# Changing an antibody Fv against a bacterial RES domain-containing protein

The target was a bacterial RES domain-containing protein, or possibly one domain of it: MNSSQHVYEIRPRKDRRGVDLISDALPFGRLWYVEPNAISNAVGYAKFRSRSHDAVIRIYDEAANVIETHEHAGDFREW

The starting binder was this antibody Fv: VH: EVQLVESGGGLVKPGGSLKLSCAASGFTFSYYYMSWVRQTPEKRLEWVAMINPDGSDKYYPDSVKGRFTISRDNAKNTLYLQMSSLRSEDTAMYYCARSNSLGFFDYWGQGTLVTVSS VL: DIQMTQSPASQSASLGESVTITCLASQTIDMFLAWYQQKPGKSPQLLIYAANTLQDGVPSRFSGSGSGTKFSFKISSLQAEDFVSYYCQQVDQLPFTFGGGTKLEIK

Backbone model:
């Protein structure tokens, strides 16, 4: 993994109460976003935290397949 | 409307224990990270605990780690802070606060006063 | 731990003037910075989050700017109710830390 690129994974929780946002870029290890809007809130946090870094955000299904990928070019942007 | 109401403060001697409560209403409590923040008599604000939506992850600064335990009962929409081995420097107004999706504390309760004195 | 140095500790100003309050972080906190207002006897209220985003219901005379280590909070056209205390806070890294506060007093 390129240390200058932030990598986020968004994985459904086994209890089906939302998603975990997981990344080495997070100071807390992981963040849990509960439905509704769990995925969009997790993506929003990742983009905000890594807005000045290149980042990739991978969204997984329950079978651990990537179902969506968001790529983010690192530059300052108003949120 | 979002409301947070703390209770359980009081006067306690050094070395004592106290359990604070925060009753939540006006939002789906189980969706949110919650924190306790205290304000000393000198008006300094200090974050003292955070808990994730089901209580499985808890976070503390070194100043209270091992002495304070944050917990929640989502069926009762209530946040708790169990304090033990209390010291005079723990004297403060204790607030509960809710985190928004970016981690900022968007709503606070009115506070409950804890006084630790001989 | 990230130290937040807030200045000034107190500031006098007149109605209708503008004031600026500064917070310096001991290391970068990106834009994970909030500003709070606290009226006497009340809890803090969020005014600005993400360094420059106004919380819903907050008057437009309040504004924030900065990123990294230096942040500014400005009140334009001071109203009587604005002469209270203000705090910054970082939420970039644990432990979350606050500035020492600024008490704004009417001249």
């Amino acid at each position: 993994m390129n240390s200058s690129q932030h990598v986020y994974e968004i994985r459904p929780r086994k209890d089906r109460r939302g998603v975990d946002l997981i990344s080495d870029a997070l100071p807390f290890g992981r963040l849990w976003y509960v439905e509704p809007n769990a995925i969009s809130n997790a993506v929003g946090y990742a983009k905000f935290r890594s807005r000045s870094h290149d980042a990739v955000i991978r969204i997984y299904d329950e079978a651990a397949n990537v179902i969506e990928t968001h790529e983010h070019a690192g530059d300052f942007r108003e949120w | 409307e979002v409301q947070l109401v703390e209770s359980g403060g009081g006067l306690v001697k050094p070395g004592g224990s106290l359990k604070l409560s925060c009753a939540a209403s006006g939002f789906t409590f189980s969706y949110y990270y919650m924190s306790w923040v205290r304000q000393t008599p000198e008006k300094r604000l200090e974050w003292v605990a955070m808990i994730n939506p089901d209580g499985s992850d808890k976070y503390y600064p070194d100043s209270v780690k091992g002495r304070f335990t944050i917990s929640r009962d989502n069926a009762k929409n209530t946040l708790y802070l169990q304090m033990s081995s209390l010291r005079s420097e723990d004297t403060a107004m204790y607030y509960c606060a809710r985190s928004n999706s970016l981690g900022f504390f968007d709503y606070w309760g009115q506070g409950t006063l804890v006084t630790v004195s001989s | 731990d990230i130290q937040m140095t807030q200045s000034p500790a107190s500031q006098s100003a007149s109605l209708g003037e503008s004031v600026t309050i500064t917070c310096l972080a001991s290391q970068t906190i990106d834009m994970f910075l909030a500003w709070y207002q606290q009226k006497p006897g009340k809890s803090p209220q969020l005014l600005i989050y993400a360094a420059n985003t106004l919380q819903d219901g907050v008057p437009s005379r309040f504004s924030g700017s900065g990123s990294g280590t230096k942040f500014s909070f400005k009140i334009s056209s001071l109203q009587a109710e604005d002469f209270v205390s203000y705090y910054c806070q970082q939420v970039d890294q644990l432990p979350f830390t606050f500035g020492g506060g600024t008490k704004l007093e009417i001249k």

Binder residues carry the prefix H: for the heavy chain or L: for the light chain, and target residues carry none. Numbering is sequential along each chain rather than by an antibody scheme.

The site included a target helix bearing Tyr45, Phe48 and Arg49, with Arg51 in the following loop. L:Phe32, L:Met31, L:Ala50 and H:Leu102 packed against this surface, while L:Asp92 and L:Asp30 formed salt bridges with Arg49 and Arg51, respectively. The heavy chain also engaged a strand running from Leu31 to Tyr33, and both chains met Phe28 in a nearby loop.

Each round changed the best design so far, called the baseline, and was compared with it. However plausible they look, all the structures and binding effects here were computed predictions, not measurements.

## Round 1: L:F32A, L:V91A and L:D92S

The combination of L:F32A, L:V91A and L:D92S scored far below the baseline. L:Phe32 in CDR-L1 had rested against Tyr45, Phe48 and Arg49. In CDR-L3, L:Val91 had grazed Arg49, and L:Asp92 had held it through a salt bridge and a backbone hydrogen bond.

The variant could not be placed reliably on the target. Shrinking these side chains probably removed too much support for the helix, although their separate effects were unknown.

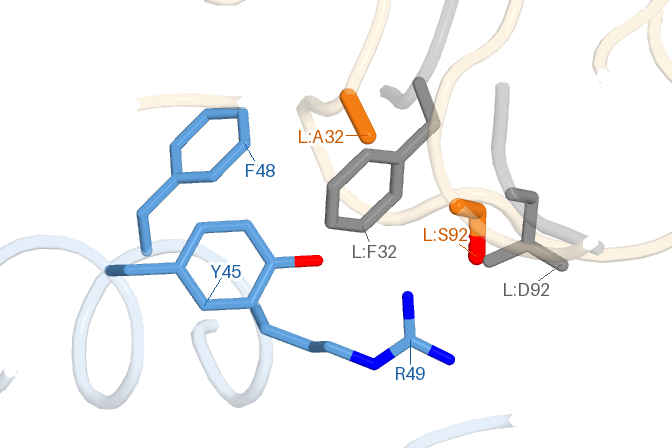
L:F32A and L:D92S beside Tyr45, Phe48 and Arg49, with old side chains in gray, new ones in orange and target residues in blue. In every panel, a dashed line is a polar contact in that particular model; the text goes by what most predictions agree on, which may be fewer bonds.

## Round 2: L:A50V

L:A50V, in CDR-L2, scored below the baseline. Valine touched Phe48 as alanine had, but H:Leu102 and L:Met31 both lost their contact with that ring. The branched side chain may have crowded a space shared by several residues, a reminder to inspect the neighbors of any change.

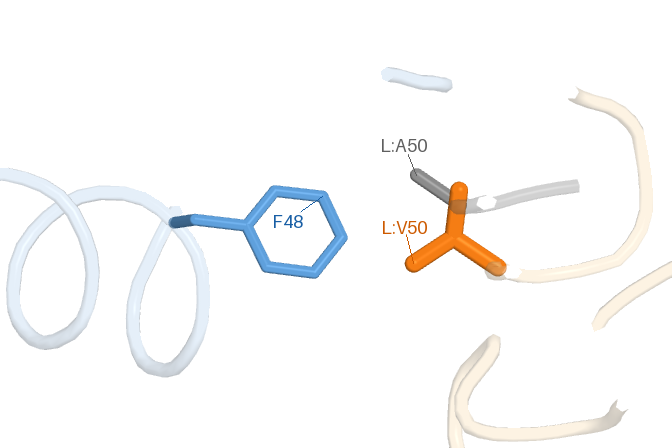
L:A50V next to target Phe48.

## Round 3: L:F32Y

With L:F32Y alone, the design scored far below the baseline. Phenylalanine had packed against Tyr45, Phe48 and Arg49, whereas the tyrosine variant gave no dependable binding geometry. Tyrosine adds only a hydroxyl, but that group needs room and, if buried, a hydrogen-bond partner. This spot may have lacked either.

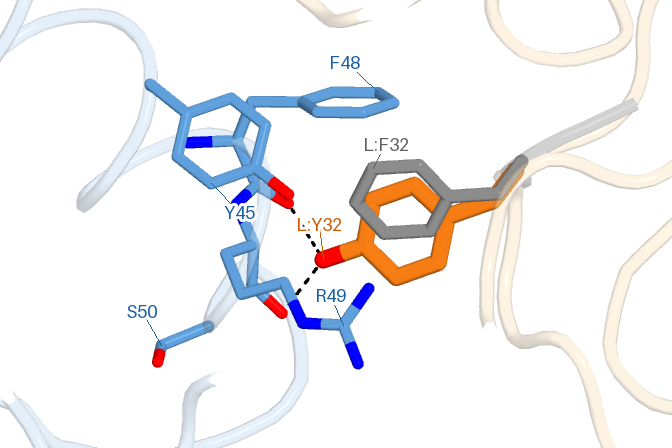
L:F32Y among target Tyr45, Phe48, Arg49 and Ser50.

## Round 4: H:P53L and H:D57E

Together, the CDR-H2 changes H:P53L and H:D57E scored above the baseline, and both were carried forward. H:Leu53 lay against Trp32 and Val34, as proline had. H:Glu57 packed against Arg30 without the salt bridge that aspartate had made. Nearby, H:Asp54 lost its salt bridge to Arg13, and H:Tyr31 lost contact with Pro36.

These contacts did not explain the gain. Leucine may have fitted the tryptophan better or relaxed the loop, but this round could not separate the two changes.

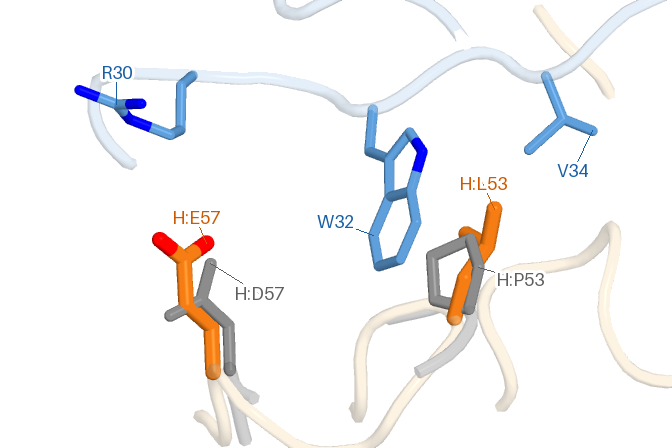
H:P53L and H:D57E with target Arg30, Trp32 and Val34.

## Round 5: H:L53F, H:D54E and H:L102V

A variant carrying H:L53F, H:D54E and H:L102V scored far below the baseline. H:Leu53 had contacted Trp32 and Val34, H:Asp54 had touched Trp32, and H:Leu102 in CDR-H3 had reached Tyr45 and Phe48.

No trustworthy complex emerged. Each change kept its broad chemical class while altering size, so crowding near Trp32 and a gap at the helix were both possible causes.

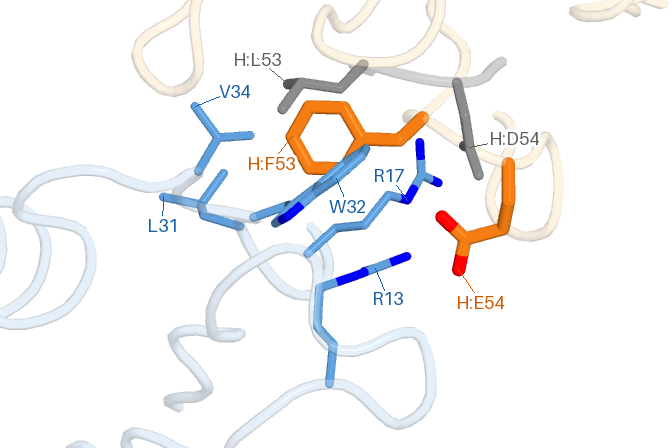
H:L53F and H:D54E near target Arg13, Arg17, Leu31, Trp32 and Val34.

## Round 6: L:D92F

L:D92F scored above the baseline and was kept. The backbone hydrogen bond to Arg49 survived, while the aspartate's salt bridge gave way to phenylalanine packing against the same arginine.

Arginine offers more than a charge: its flat guanidinium group and aliphatic stem can both lie against a ring. Such packing may have been worth more here than an ion pair, whose formation carries the cost of shedding water.

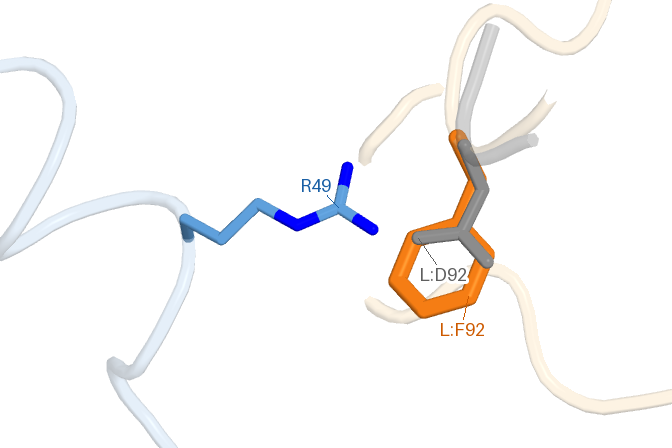
L:D92F beside target Arg49.

## Round 7: H:S101P, L:M31K and L:T53K

Combining H:S101P, L:M31K and L:T53K gave a design that scored far below the baseline. In CDR-H3, H:Pro101 retained serine's backbone hydrogen bond to Tyr33. L:Lys31 packed against Phe48 and Arg51 as methionine had, but brought a positive charge close to that arginine. In CDR-L2, L:Lys53 reached Trp79, where threonine had made no lasting target contact.

Added positive charge near an arginine-rich surface may have been costly, but no single change could be blamed.

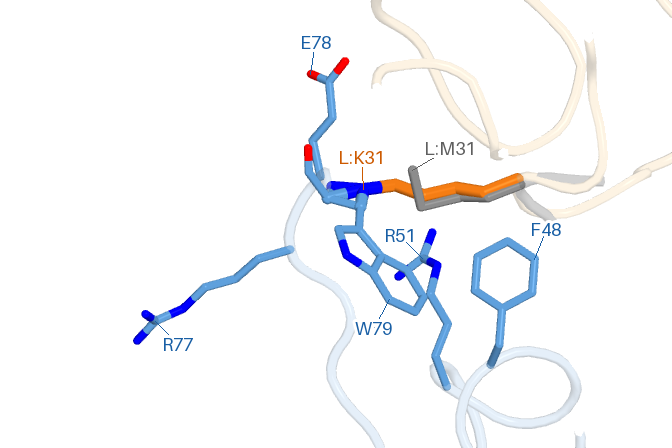
L:M31K with target Phe48, Arg51, Arg77, Glu78 and Trp79.

## Round 8: L:M31V

On its own, L:M31V scored below the baseline. Valine still met Phe48 and Arg51, and L:Asp30 even gained packing against Arg51, so no lost contact accounted for the drop. A short, branched side chain may have followed this surface less closely than a long, flexible one.

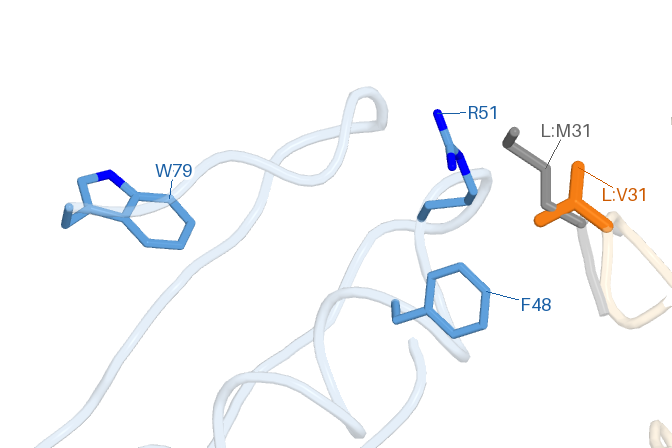
L:M31V near target Phe48, Arg51 and Trp79.

## Round 9: L:F92L

The L:F92L variant scored far below the baseline. Leucine preserved both the backbone hydrogen bond and the packing with Arg49, leaving the size of the loss unexplained. One inference was that its branched shape suited the arginine less well than a flat ring did. Being hydrophobic was evidently not enough.

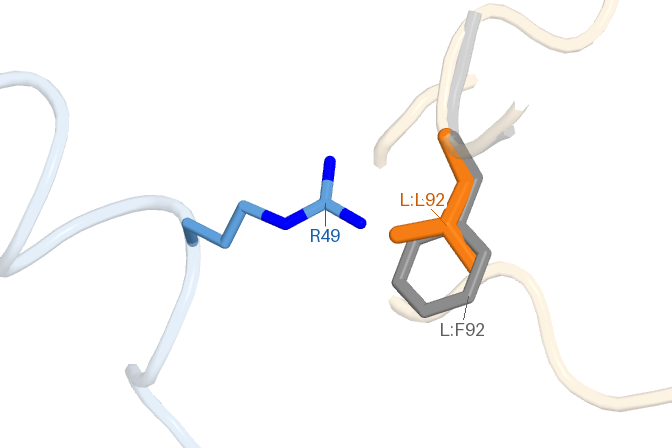
L:F92L alongside target Arg49.

## Round 10: H:N52I, H:L53Y and L:F32L

Made together, H:N52I, H:L53Y and L:F32L scored far below the baseline. H:Asn52 had brushed Trp32, H:Leu53 had packed against it, and L:Phe32 had spanned Tyr45, Phe48 and Arg49.

The variant's placement was too uncertain to yield new contacts. It altered the partners of both strand and helix, and a poorer fit at either could have been responsible.

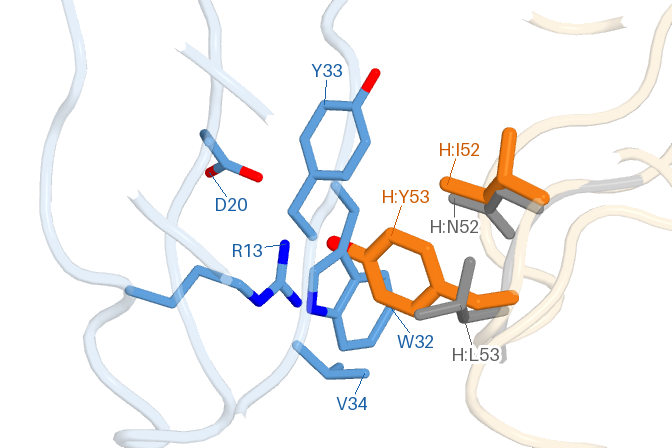
H:L53Y and H:N52I, laid onto the earlier design's pose, with target Arg13, Asp20, Trp32, Tyr33 and Val34.

## Round 11: H:S101W, H:L102F and L:F92I

The design with H:S101W, H:L102F and L:F92I scored far below the baseline. H:Trp101 packed against Tyr33, Asn41 and Tyr45 but lacked serine's backbone hydrogen bond to Tyr33. H:Phe102 kept leucine's partners, Tyr45 and Phe48, while H:Phe104 lost its contact with Phe48. L:Ile92 held the backbone bond to Arg49 without the packing.

Elsewhere, H:Glu57 gained packing and a salt bridge with Arg30, and H:Asp54 came near the like-charged Asp15. The bulkier CDR-H3 may have shifted the interface, though the isoleucine could also have contributed.

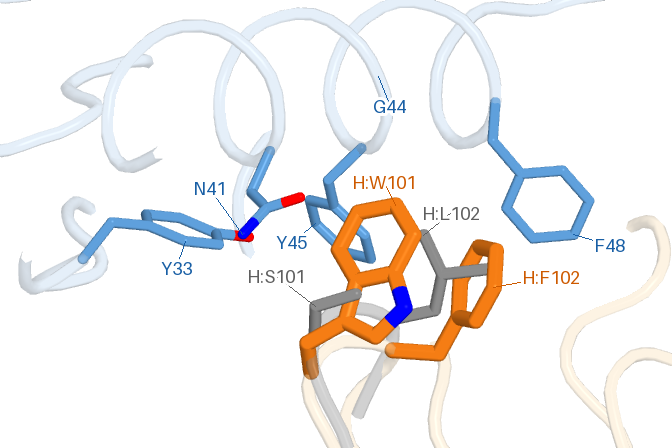
H:S101W and H:L102F with target Tyr33, Asn41, Gly44, Tyr45 and Phe48.

## Round 12: H:G103I, L:M31K and L:Q93N

H:G103I, L:M31K and L:Q93N jointly scored above the baseline, and all three were adopted. In CDR-H3, H:Ile103 packed against Leu31, where glycine had made no stable contact. In CDR-L3, L:Asn93 hydrogen-bonded to Arg49, whereas glutamine had only skimmed Pro27. L:Lys31 kept methionine's contacts with Phe48 and Arg51 despite the charge it shared with the arginine, and L:Asp30 gained packing against Arg51.

The new hydrophobic contact and hydrogen bond were both plausible contributors. Whether the lysine helped or was merely carried along remained unknown.

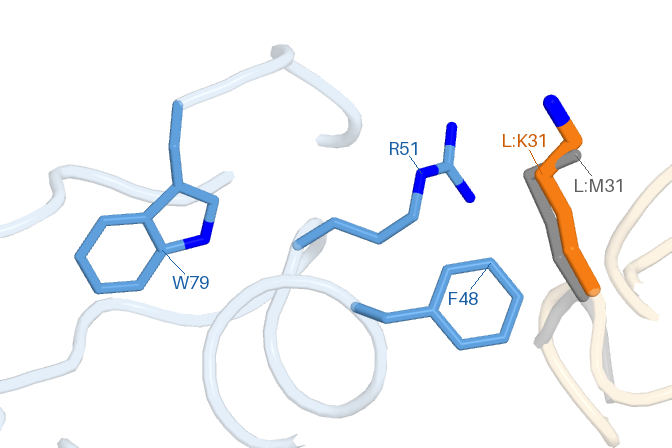
L:M31K beside target Phe48, Arg51 and Trp79.

## Round 13: H:E57T

H:E57T scored about level with the baseline and was not kept. By then glutamate had only a marginal contact with Arg30, and threonine made no consistent one, suggesting that this position contributed little. Elsewhere, H:Tyr59 gained a hydrogen bond to the Phe28 backbone and L:Phe96 gained packing on Phe28, while H:Ile103 lost Leu31. These shifts may have offset one another.

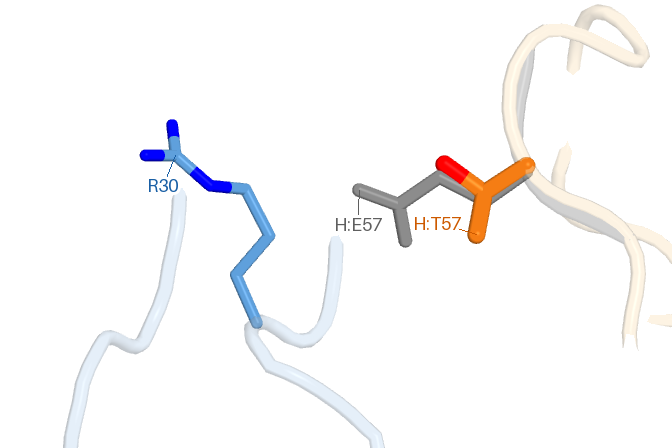
H:E57T near target Arg30.

## Round 14: H:L53P

Restoring the starting residue through H:L53P scored far below the baseline. Both leucine and proline touched Trp32, so the contacts alone gave no reason. Proline's constrained backbone or shorter reach may have worsened the fit. This reversal isolated leucine's value in the current baseline and suggested that it had driven the gain in round 4.

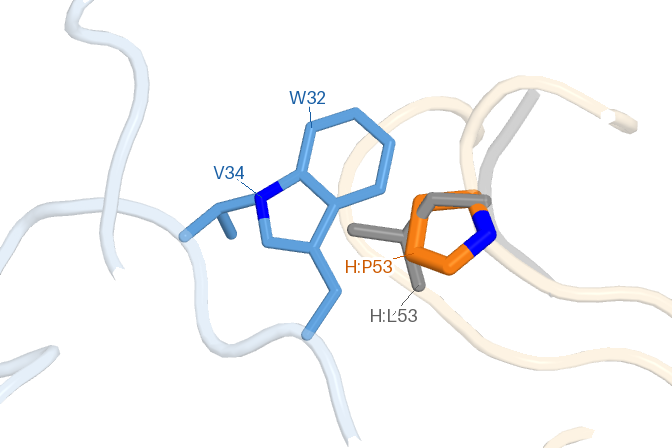
H:L53P with target Trp32 and Val34.

## Round 15: H:Y33W, H:I103N and H:F104Q

With H:Y33W, H:I103N and H:F104Q, the design scored far below the baseline. H:Tyr33 in CDR-H1 had hydrogen-bonded to the backbone of Arg30 and Trp32 and, like H:Ile103, had packed against Leu31. H:Phe104 had rested on Phe48.

The modelled complex was unreliable. Tryptophan lacks tyrosine's hydroxyl, and the amides replaced hydrophobic side chains that had faced hydrophobic partners, so any of the changes could have hurt.

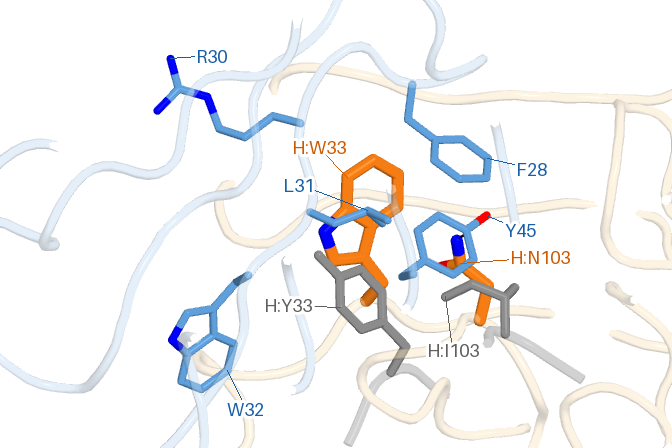
H:Y33W and H:I103N among target Phe28, Arg30, Leu31, Trp32 and Tyr45.

## Round 16: H:S101P, L:F92S and L:N93Q

The set H:S101P, L:F92S and L:N93Q scored about the same as the baseline, which stayed in place. H:Pro101 preserved serine's backbone bond to Tyr33 and its packing against Asn41. L:Ser92 kept the backbone bond to Arg49 but lost the ring's packing. L:Gln93 gave up asparagine's hydrogen bond and only grazed Pro27 and Arg49, while L:Asp30 lost its packing and salt bridge with Arg51.

The contacts did not explain why these losses cost so little. Proline may have compensated by stiffening CDR-H3, or a small polar residue at light-chain position 92 may have been easier to accommodate than a branched one.

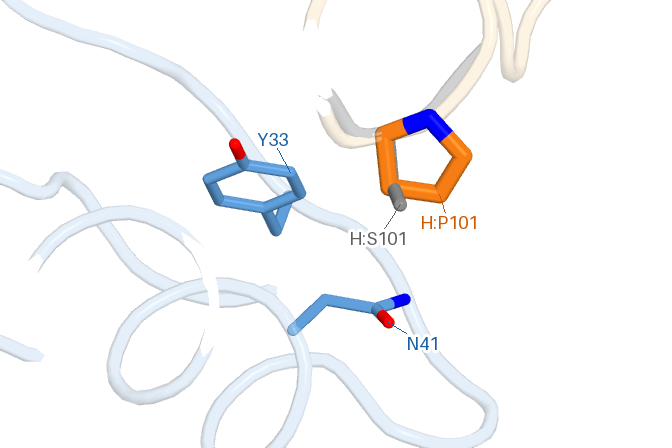
H:S101P next to target Tyr33 and Asn41.

## The resulting design

The best design was the one from round 12: VH: EVQLVESGGGLVKPGGSLKLSCAASGFTFSYYYMSWVRQTPEKRLEWVAMINLDGSEKYYPDSVKGRFTISRDNAKNTLYLQMSSLRSEDTAMYYCARSNSLIFFDYWGQGTLVTVSS VL: DIQMTQSPASQSASLGESVTITCLASQTIDKFLAWYQQKPGKSPQLLIYAANTLQDGVPSRFSGSGSGTKFSFKISSLQAEDFVSYYCQQVFNLPFTFGGGTKLEIK

It carried H:P53L, H:D57E, H:G103I, L:M31K, L:D92F and L:Q93N. In predicted binding it scored far above the start, and its interface was modelled with confidence.

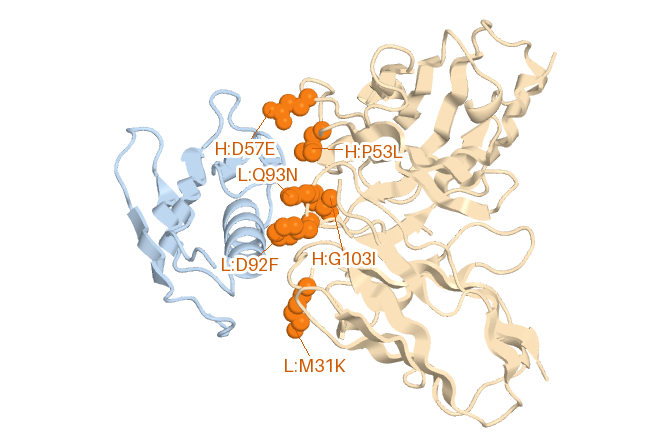
The whole final complex, with the target in pale blue, the binder in pale orange and side chains that differ from the start as orange spheres.

## What the predictions favored against this target

At the helix, the predictions favored closely fitted hydrophobic packing: L:Phe32 across Tyr45, Phe48 and Arg49, with H:Leu102, H:Phe104 and a small L:Ala50 around Phe48. Beside Arg49, L:Phe92 scored above both aspartate and leucine, although serine was tolerated in one combination. Its backbone hydrogen bond persisted in every reliably modelled substitution, and L:Asn93 offered Arg49 a further polar partner. Facing Phe48 and Arg51, light-chain position 31 appeared to suit a long, flexible side chain.

At the strand, the clearest preference was for H:Leu53 against Trp32. H:Tyr33 supplied hydrogen bonds to the target backbone and shared Leu31 with H:Ile103, though neither was tested alone. Serine or proline at heavy-chain position 101 could maintain the backbone bond to Tyr33, while heavy-chain position 57 accepted glutamate or threonine. H:Met50, H:Tyr59 and L:Leu94 covered Phe28 and were never varied.

The predictions argued against tyrosine in place of L:Phe32, valine at light-chain positions 31 or 50, leucine at light-chain position 92 and proline at heavy-chain position 53. Larger aromatics in the heavy-chain loops, polar replacements for H:Ile103 and H:Phe104, and L:Lys53 appeared only in combinations that scored poorly, making them weaker warnings. Overall, the predictions seemed to reward side-chain shape more than added bulk or salt bridges.